# Fitting a nanobody to the helical face of a HEPN domain

A helical surface that mixes charged and nonpolar side chains poses a double problem. A binder must cover the exposed leucine and alanine while giving nearby glutamates and arginines either a polar partner or access to water. The target here, a HEPN domain-containing protein from Cytophagales, presented such a surface.

Target sequence: MSGNVYTYMLLAEECLRDARYLLQNESYRSATVRAYYAYFDAVRALLATKNISSKSHSSIKMLFGEHFVQTGIFERADAKDFHKLFLLRQNSDYDADEEITELDAQDAVETASEFILQVEAYLRQTNFVS

Starting nanobody: DVQLVESGGGLVQPGGSLRLSCAASGFTISDYTMGWFRQAPGKEREFIGAIFRSGRVFFYAVSEKGRFTISRDNSKNTLYLQMNSLRPEDTAVYYCAAKSPQAIRLDDVDYWGQGTLVTVSS

The two are predicted to dock like this:
């Protein structure tokens, strides 16, 4: 259990470092995609605490809402942020005409960074990570 | 020449309140995630909570969320911790901390203050 949780958090941190590097180098589309995966992997860490996993991005988003937002552990804003990043990633992957601005990328990276810190606090408080 | 200076600590009775201040110089606090930590005698340093650059506040534990408030005054470049309903187990040295935008983990702190002692005792 805690090994999977720890592994997902390491992946989230790696994605966040990559997102910041890409933002600094003005690769805004790529930075947004990495910010999404940083958020997504942190959500996977949370779900792993309840022995929940899925390969589907849509299912992971729904399960986060059900188990961590509806319960009051995380706020509705966190579900909205995840959905926003999900849509930005989807547009980045499939719609070359969709422009990703510097502000979009900055917001995505900051959103992922804030979420990862909150997930770390939760995981330490609940003794899943040290 | 970055400096964080905590103040407002002291002796207070259980159930009492204190407001801690952290005056920052050498940087702009609104550019950083700013946090509060504490260390009780013989214990490891413990994260309390933080205020993000966006102004969003989060706490390590739900119990502190109900008793403590984190705020900042950007015009005074000062961070605050309002503590209410104090208990003897809140006795500790309280530290403010600055995390750069590049910090990833709770314990990734660029700058620490020197600390202010809070004693909660009858």
């Amino acid at each position: 259990m805690s090994g999977n949780v720890y592994t997902y958090m390491l992946l989230a941190e790696e994605c966040l470092r990559d997102a910041r590097y890409l933002l600094q180098n003005e690769s805004y589309r790529s930075a947004t995609v990495r910010a999404y995966y940083a958020y997504f992997d942190a959500v996977r860490a949370l779900l792993a605490t309840k022995n929940i996993s899925s390969k589907s991005h849509s299912s992971i988003k729904m399960l986060f809402g059900e188990h961590f937002v509806q319960t009051g552990i995380f706020e509705r804003a966190d579900a909205k942020d995840f959905h926003k990043l999900f849509l930005l990633r989807q547009n980045s992957d499939y719609d070359a005409d969709e422009e990703i601005t510097e502000l979009d990328a900055q917001d995505a990276v900051e959103t992922a960074s804030e979420f990862i810190l909150q997930v770390e606090a939760y995981l330490r408080q609940t003794n899943f990570v040290s | 020449d970055v400096q964080l200076v905590e103040s407002g600590g002291g002796l207070v009775q259980p159930g009492g309140s204190l407001r801690l201040s952290c005056a920052a110089s050498g940087f702009t606090i609104s550019d950083y995630t700013m946090g509060w930590f504490r260390q009780a005698p013989g214990k490891e340093r413990e994260f309390i909570g933080a205020i993000f650059r966006s102004g969003r506040v989060f706490f390590y534990a739900v119990s502190e969320k109900g008793r403590f408030t984190i705020s900042r005054d950007n015009s005074k470049n000062t961070l605050y911790l309002q503590m209410n309903s104090l208990r003897p187990e809140d006795t500790a040295v309280y530290y403010c901390a600055a995390k750069s935008p590049q910090a990833i983990r709770l314990d990734d702190v660029d700058y620490w203050g020197q600390g202010t002692l809070v004693t909660v005792s009858s």

All structures and binding outcomes described here were computed rather than measured. Residues are numbered sequentially along each chain, without an antibody numbering scheme. Every mutation was in the nanobody, and each variant was made from and compared with the current lead, the best design up to that point.

## CDR3 and the target's charged side chains

The first variant carried Q102E, D107T and D108E, all in CDR3, and its predicted affinity decreased sharply. E102 kept the backbone hydrogen bond to target R20, and position 108 made no lasting contact before or after. T107, however, lost the aspartate's salt bridge to target R124, and binder F58 slipped off target L117. These losses may have contributed, and the starting design remained the current lead.

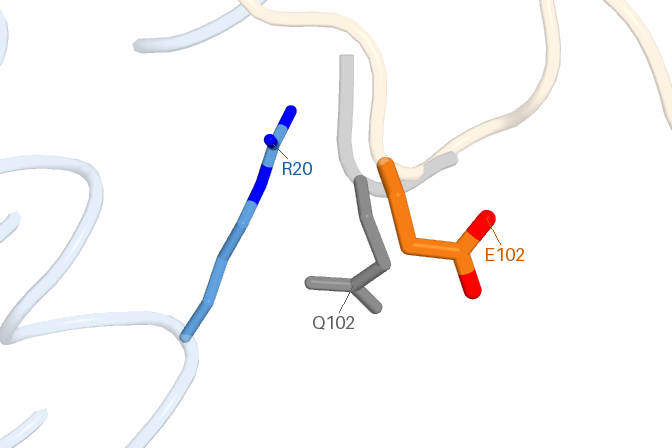
Q102E beside target R20, with the old side chain gray, the new one orange and the target blue. These views use one predicted model apiece and draw its polar contacts as dashes; the text counts only contacts that most of the models share.

Combining T33N in CDR1 with I104T and D107T made the modelled interaction much weaker. I104 had rested against target E13, L16 and R17, while T33 had no stable contact. The variant could not be placed reliably, so its contacts were unknown, but giving up nonpolar surface at 104 along with the charge at 107 was a plausible cost.

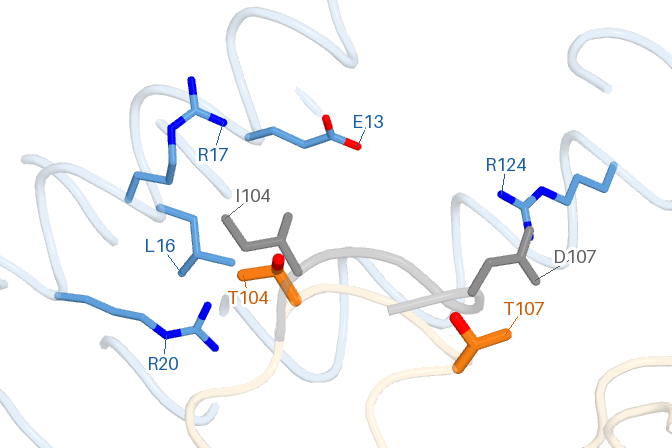
I104T and D107T with target E13, L16, R17, R20 and R124.

A variant with T33N, Q102E and I104T was far less likely to bind, by the model. E102 held its backbone bond to target R20, but the smaller T104 only grazed the surface, and N33 just reached target L117. Binder A103 lost its backbone bond to target R20, and binder F58 and L106 both left target L117, suggesting a general loosening around that leucine.

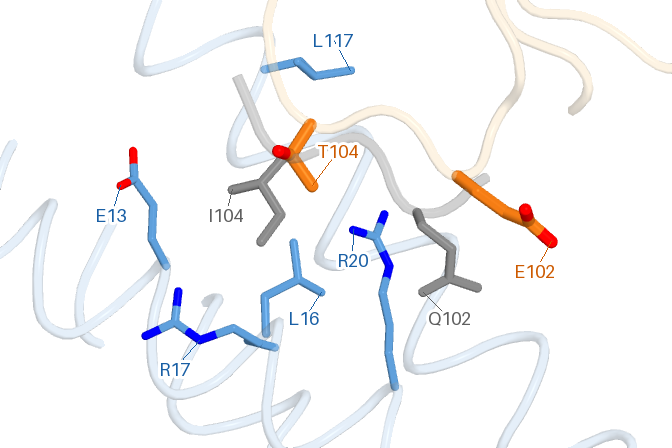
I104T and Q102E with target E13, L16, R17, R20 and L117.

F58A in CDR2, together with Q102N and I104V, was predicted to weaken binding greatly. F58 had covered target L117, Q118 and A121. No dependable complex emerged, although trimming hydrophobic side chains in both loops may have left too little surface to bury.

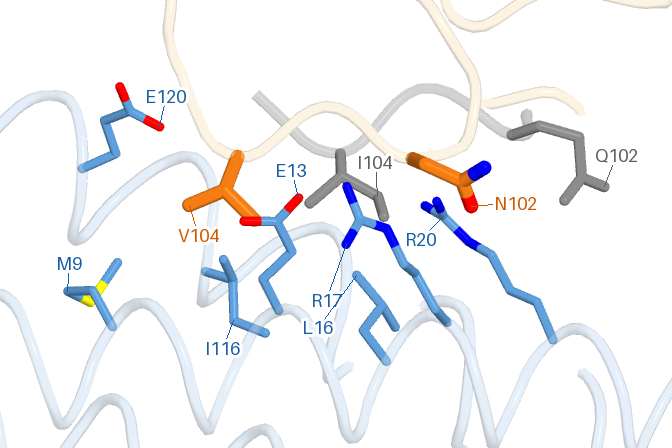
I104V and Q102N with target residues including E13, L16, R17 and R20.

With the consecutive CDR3 mutations R105T, L106F and D107L, predicted affinity fell steeply. R105 and D107 had formed salt bridges with target E13 and R124, respectively. Between them, L106 had lain against target L117, E120 and A121. The new arrangement was uncertain, but the mutations removed both complementary charges and put a bulky ring between those positions.

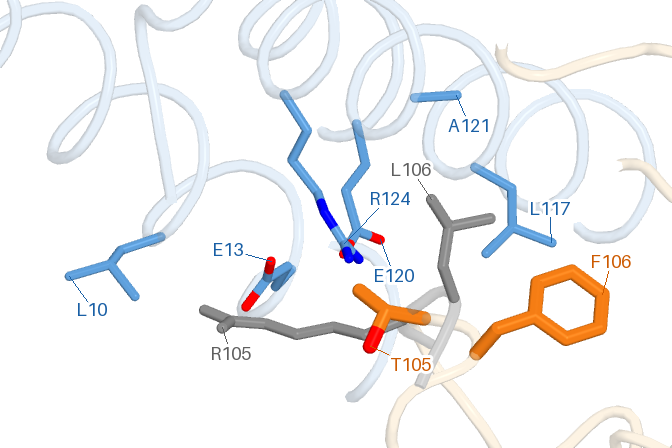
L106F and R105T, overlaid on the earlier pose, near target E13, L117, E120 and A121.

K99L, Q102E and I104T, again all in CDR3, made the modelled interaction stronger. Where K99 had only brushed target L117, L99 packed against it, pairing one hydrocarbon side chain with another. E102 added packing to its backbone bond with target R20, and T104 settled against target E13 and I116. The gain came even though binder P101 and A103 lost their backbone bonds to target R20 and binder Y60 left target R124.

Q102E and I104T had fared badly alongside T33N, so K99L was the likeliest source of the difference, although it was never tested alone. This variant became the current lead.

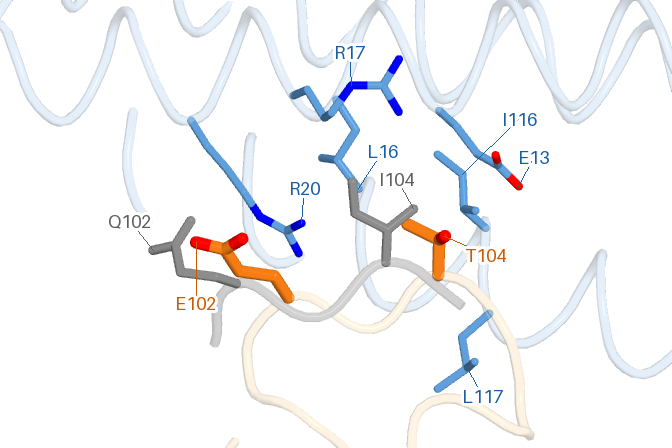
I104T and Q102E with target residues including E13, R20, I116 and L117.

## CDR2, CDR3 and the helix around target L117

Predicted affinity decreased greatly with R53L and R56S in CDR2 and D107N in CDR3. In the current lead, R53 formed a salt bridge with target E110, R56 paired with target D78 and D81, and binder D107 only skimmed target R124. The variant had no trustworthy placement, possibly because it had lost the positive charges facing this acidic region.

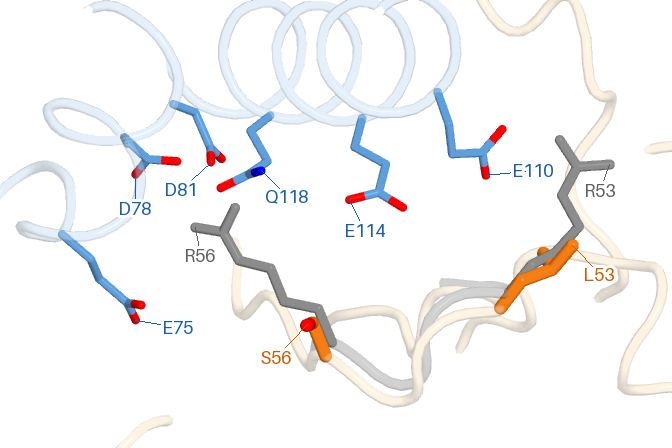
R56S and R53L, overlaid on the earlier pose, near target D78, D81, E110 and E114.

F52N, F58S and L106H left the nanobody much less likely to bind, by the model. F52 in CDR2 had lain across target E114, L117 and Q118, F58 against target Q118 and A121, and L106 against target A121. The new contacts could not be assigned, but polar replacements would be expected to cover this stretch of helix poorly.

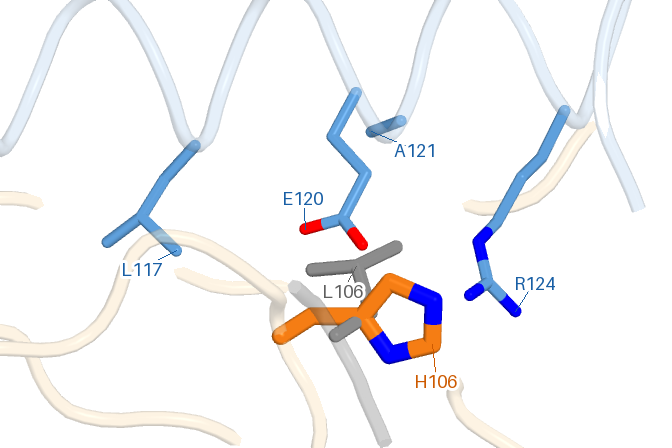
L106H with target L117, E120, A121 and R124.

The next variant confined its mutations to CDR2, with F52R, S54H and F58Y, and the modelled interaction became far weaker. R52 gained a salt bridge to target E114 but gave up the ring's packing with target L117 and Q118. H54 lost the serine's hydrogen bond to target E114, and Y58 made only glancing contacts. A new charge pair apparently could not repay the lost fit.

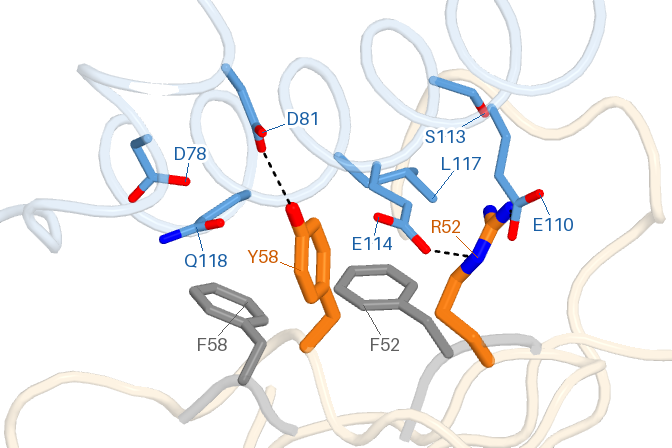
F52R and F58Y with target residues including E114, L117 and Q118.

T33V, R53H and D107L were predicted to weaken binding. Histidine, shorter than arginine and mostly uncharged at neutral pH, did not keep the salt bridge to target E110. V33 lost a faint contact with target L117, and binder F52 stopped packing there. L107 remained marginal beside target R124, so the changes around CDR2 offered the clearest explanation.

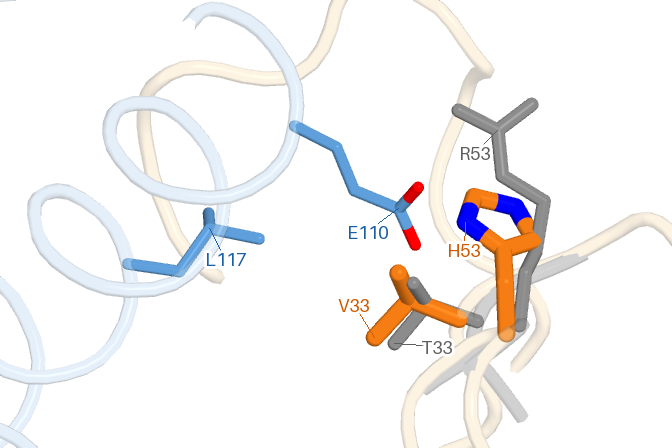
R53H and T33V with target E110 and L117.

In CDR3, A103Y, R105L and L106W produced a large decrease in predicted affinity. A103 had sat just within reach of target R20 and S113, R105 against target E120, and L106 against target A121. The model found no convincing way to seat this variant. Large aromatic groups may have crowded a loop that ran close to the target.

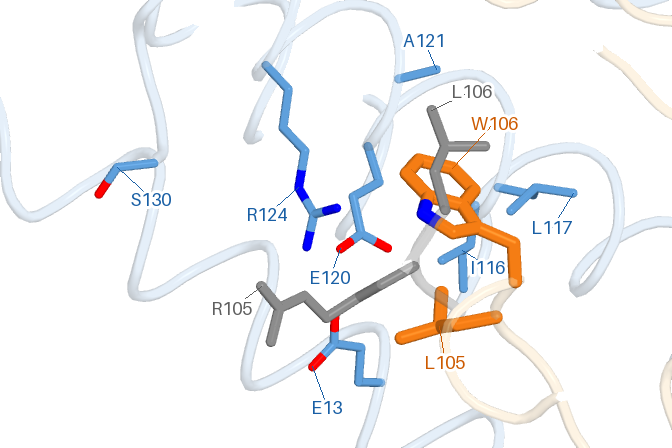
L106W and R105L with target residues including E13, E120, A121 and R124.

E102D, L106N and D107E also made the modelled interaction much weaker. These mutations shortened the side chain lying along target R20, placed an amide where leucine had met target A121, and lengthened the acid near target R124. The binding geometry was unresolved, but preserving the charges was evidently insufficient.

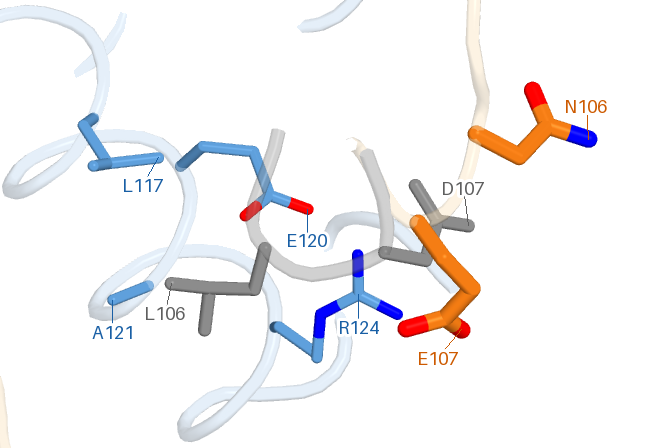
L106N and D107E, overlaid on the earlier pose, near target L117, E120, A121 and R124.

A variant bearing F52Y, R53H and P101T was far less likely to bind, by the model. Y52 hydrogen-bonded to the backbone of target E114 and still packed against target E114 and L117, though no longer Q118. H53 touched target E110 without a salt bridge. T101 stayed marginal near target R20, but removing proline may have made CDR3 more flexible.

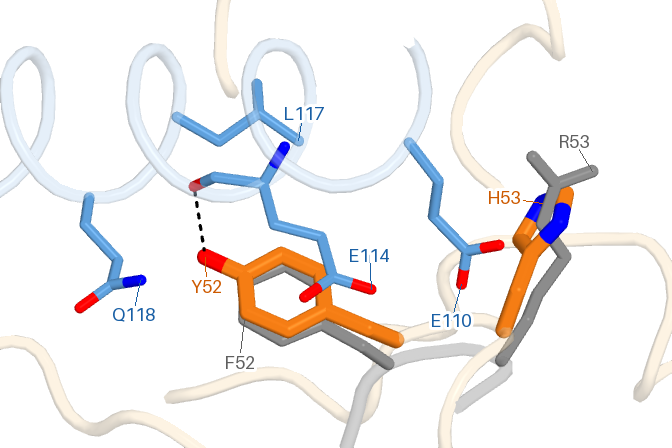
F52Y and R53H with target E110, E114, L117 and Q118.

Predicted affinity dropped markedly with F52M, R56T and R105P. The variant lacked the ring over target E114, L117 and Q118, the charge facing target D78 and D81, and the arginine against target E120. Proline could also have distorted CDR3, although no reliable structure was available to separate these effects.

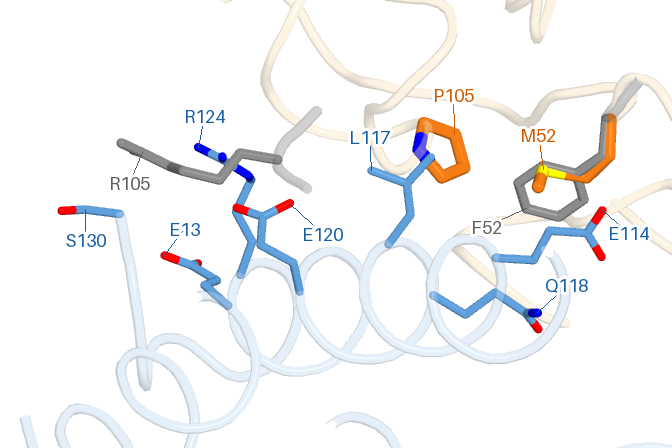
F52M and R105P, overlaid on the earlier pose, near target E13, E114, L117, Q118 and E120.

F52N, L99Y and D107W were predicted to weaken binding substantially. N52 retained packing only with target E114, while Y99 still met target L117 and W107 hardly reached target R124. Binder S54 lost its hydrogen bond to target E114, and binder Y60 left target A121. New contacts elsewhere, including a backbone bond from binder A103 to target S113, apparently did not compensate.

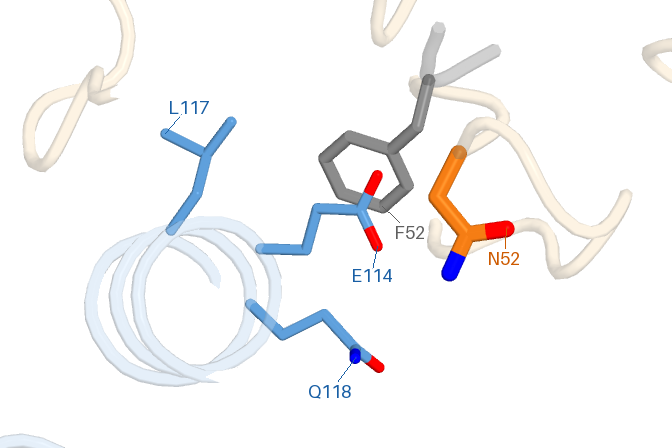
F52N with target E114, L117 and Q118.

With R53H, S54G and L106K, the modelled interaction was again far weaker, and the current lead stayed unchanged. The mutations removed the side chains bonded to target E110 and E114 and put a charge where leucine had met the methyl group of target A121. Any of these could have mattered, since the complex could not be modelled with confidence.

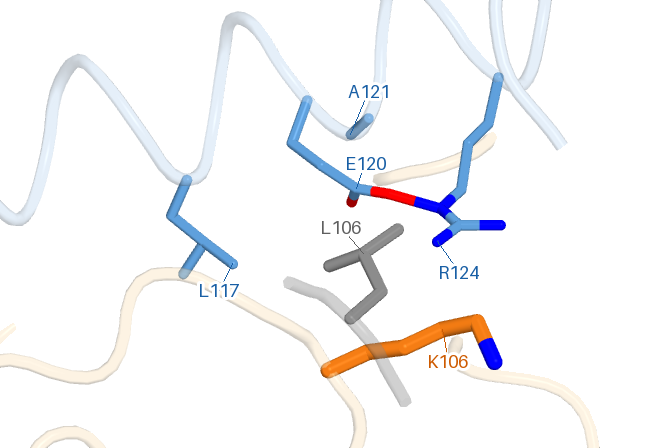
L106K with target L117, E120, A121 and R124.

## The surface around target A121 and R124

I29F in CDR1, with L106V and D107T in CDR3, increased predicted affinity. V106, smaller than leucine but still aliphatic, preserved both the backbone bond to target E120 and the packing against target A121. Position 29 still made no stable contact, and position 107 still only brushed target R124.

The contacts changed elsewhere. Framework residue Y60 packed against target R124 and bonded to its backbone, and binder P101 regained its backbone bond to target R20, while binder S54 lost its bond to target E114. A small reseating of the nanobody may explain the gain. All three mutations passed into the current lead.

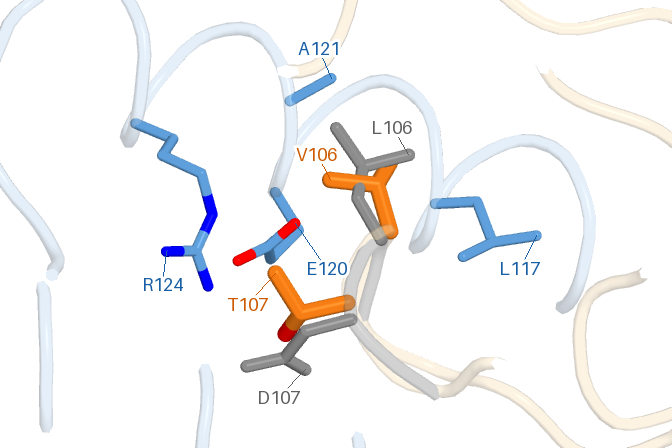
L106V and D107T with target L117, E120, A121 and R124.

T33N, with V57G and F58A in CDR2, was predicted to strengthen binding, and these mutations were also kept. A58 gave up the ring's packing against target L117, Q118 and A121, N33 lightly touched target L117, and position 57 had no lasting contact in either form. Binder S54 recovered its bond to target E114, and binder R56 exchanged its salt bridge with target D78 for one with target D107.

However, binder Y60 lost its hold on target R124, and binder R53 approached the like-charged target R20, so the contacts did not clearly explain the gain. Glycine beside a smaller residue may have let CDR2 rearrange.

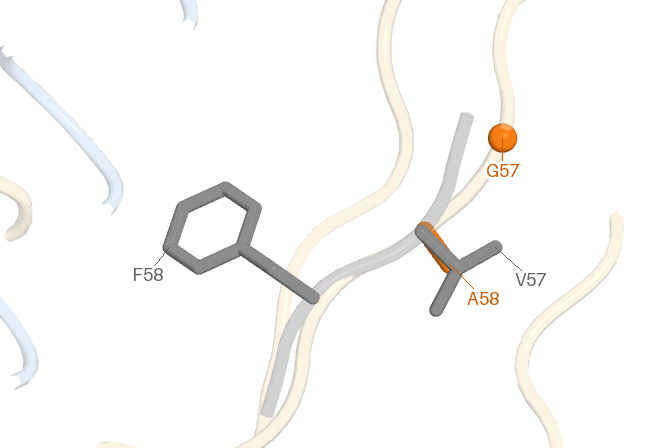
F58A and V57G, with the earlier binder overlaid on the variant's pose and no target residue near enough to draw.

## The interface as a whole

That variant was the best design overall, with a confidently modelled interface and a far stronger predicted interaction than the starting nanobody. It carried I29F, T33N, V57G, F58A, K99L, Q102E, I104T, L106V and D107T.

Final nanobody: DVQLVESGGGLVQPGGSLRLSCAASGFTFSDYNMGWFRQAPGKEREFIGAIFRSGRGAFYAVSEKGRFTISRDNSKNTLYLQMNSLRPEDTAVYYCAALSPEATRVTDVDYWGQGTLVTVSS

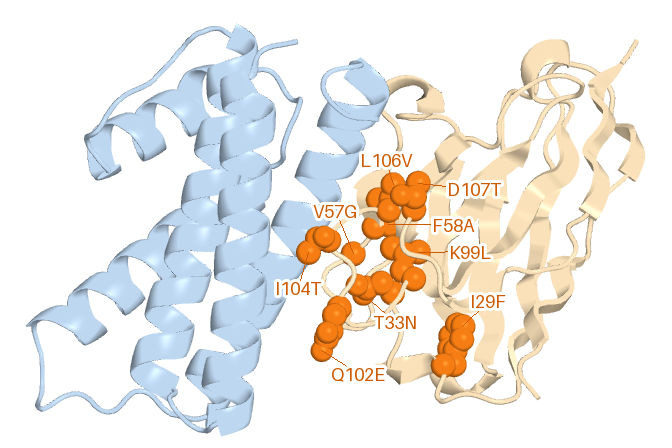
The whole final complex, with the target pale blue, the binder pale orange and side chains that differ from the start as orange spheres.

The predictions favored nonpolar cover along the helix bearing target L117 and A121. In the final design, binder L99 met target L117, binder F47 and V106 met target A121, and binder F52 lay against target E114 and Q118. Binder F59 covered the patch that F58 had once occupied. Phenylalanine appeared to suit position 52, and leucine or valine position 106, whose backbone bonded to target E120.

Around this center, the predictions favored complementary polar groups. Binder R53 and R56 paired with the acidic patch of target D107, E110 and E114, and binder S54 bonded to target E114. In CDR3, R105 paired with target E13, E102 lay along target R20, the compact T104 fitted against target E13 and I116, and T107 bonded to target R124.

The changes to avoid, by the model, were replacing binder F52, removing the arginines at 53, 56 or 105, and putting aromatic, polar or charged side chains at 106. These preferences were inferred from grouped mutations. T33N, F58A, Q102E, I104T and D107T each appeared in both favored and disfavored variants, so the predictions supported them only in the right company.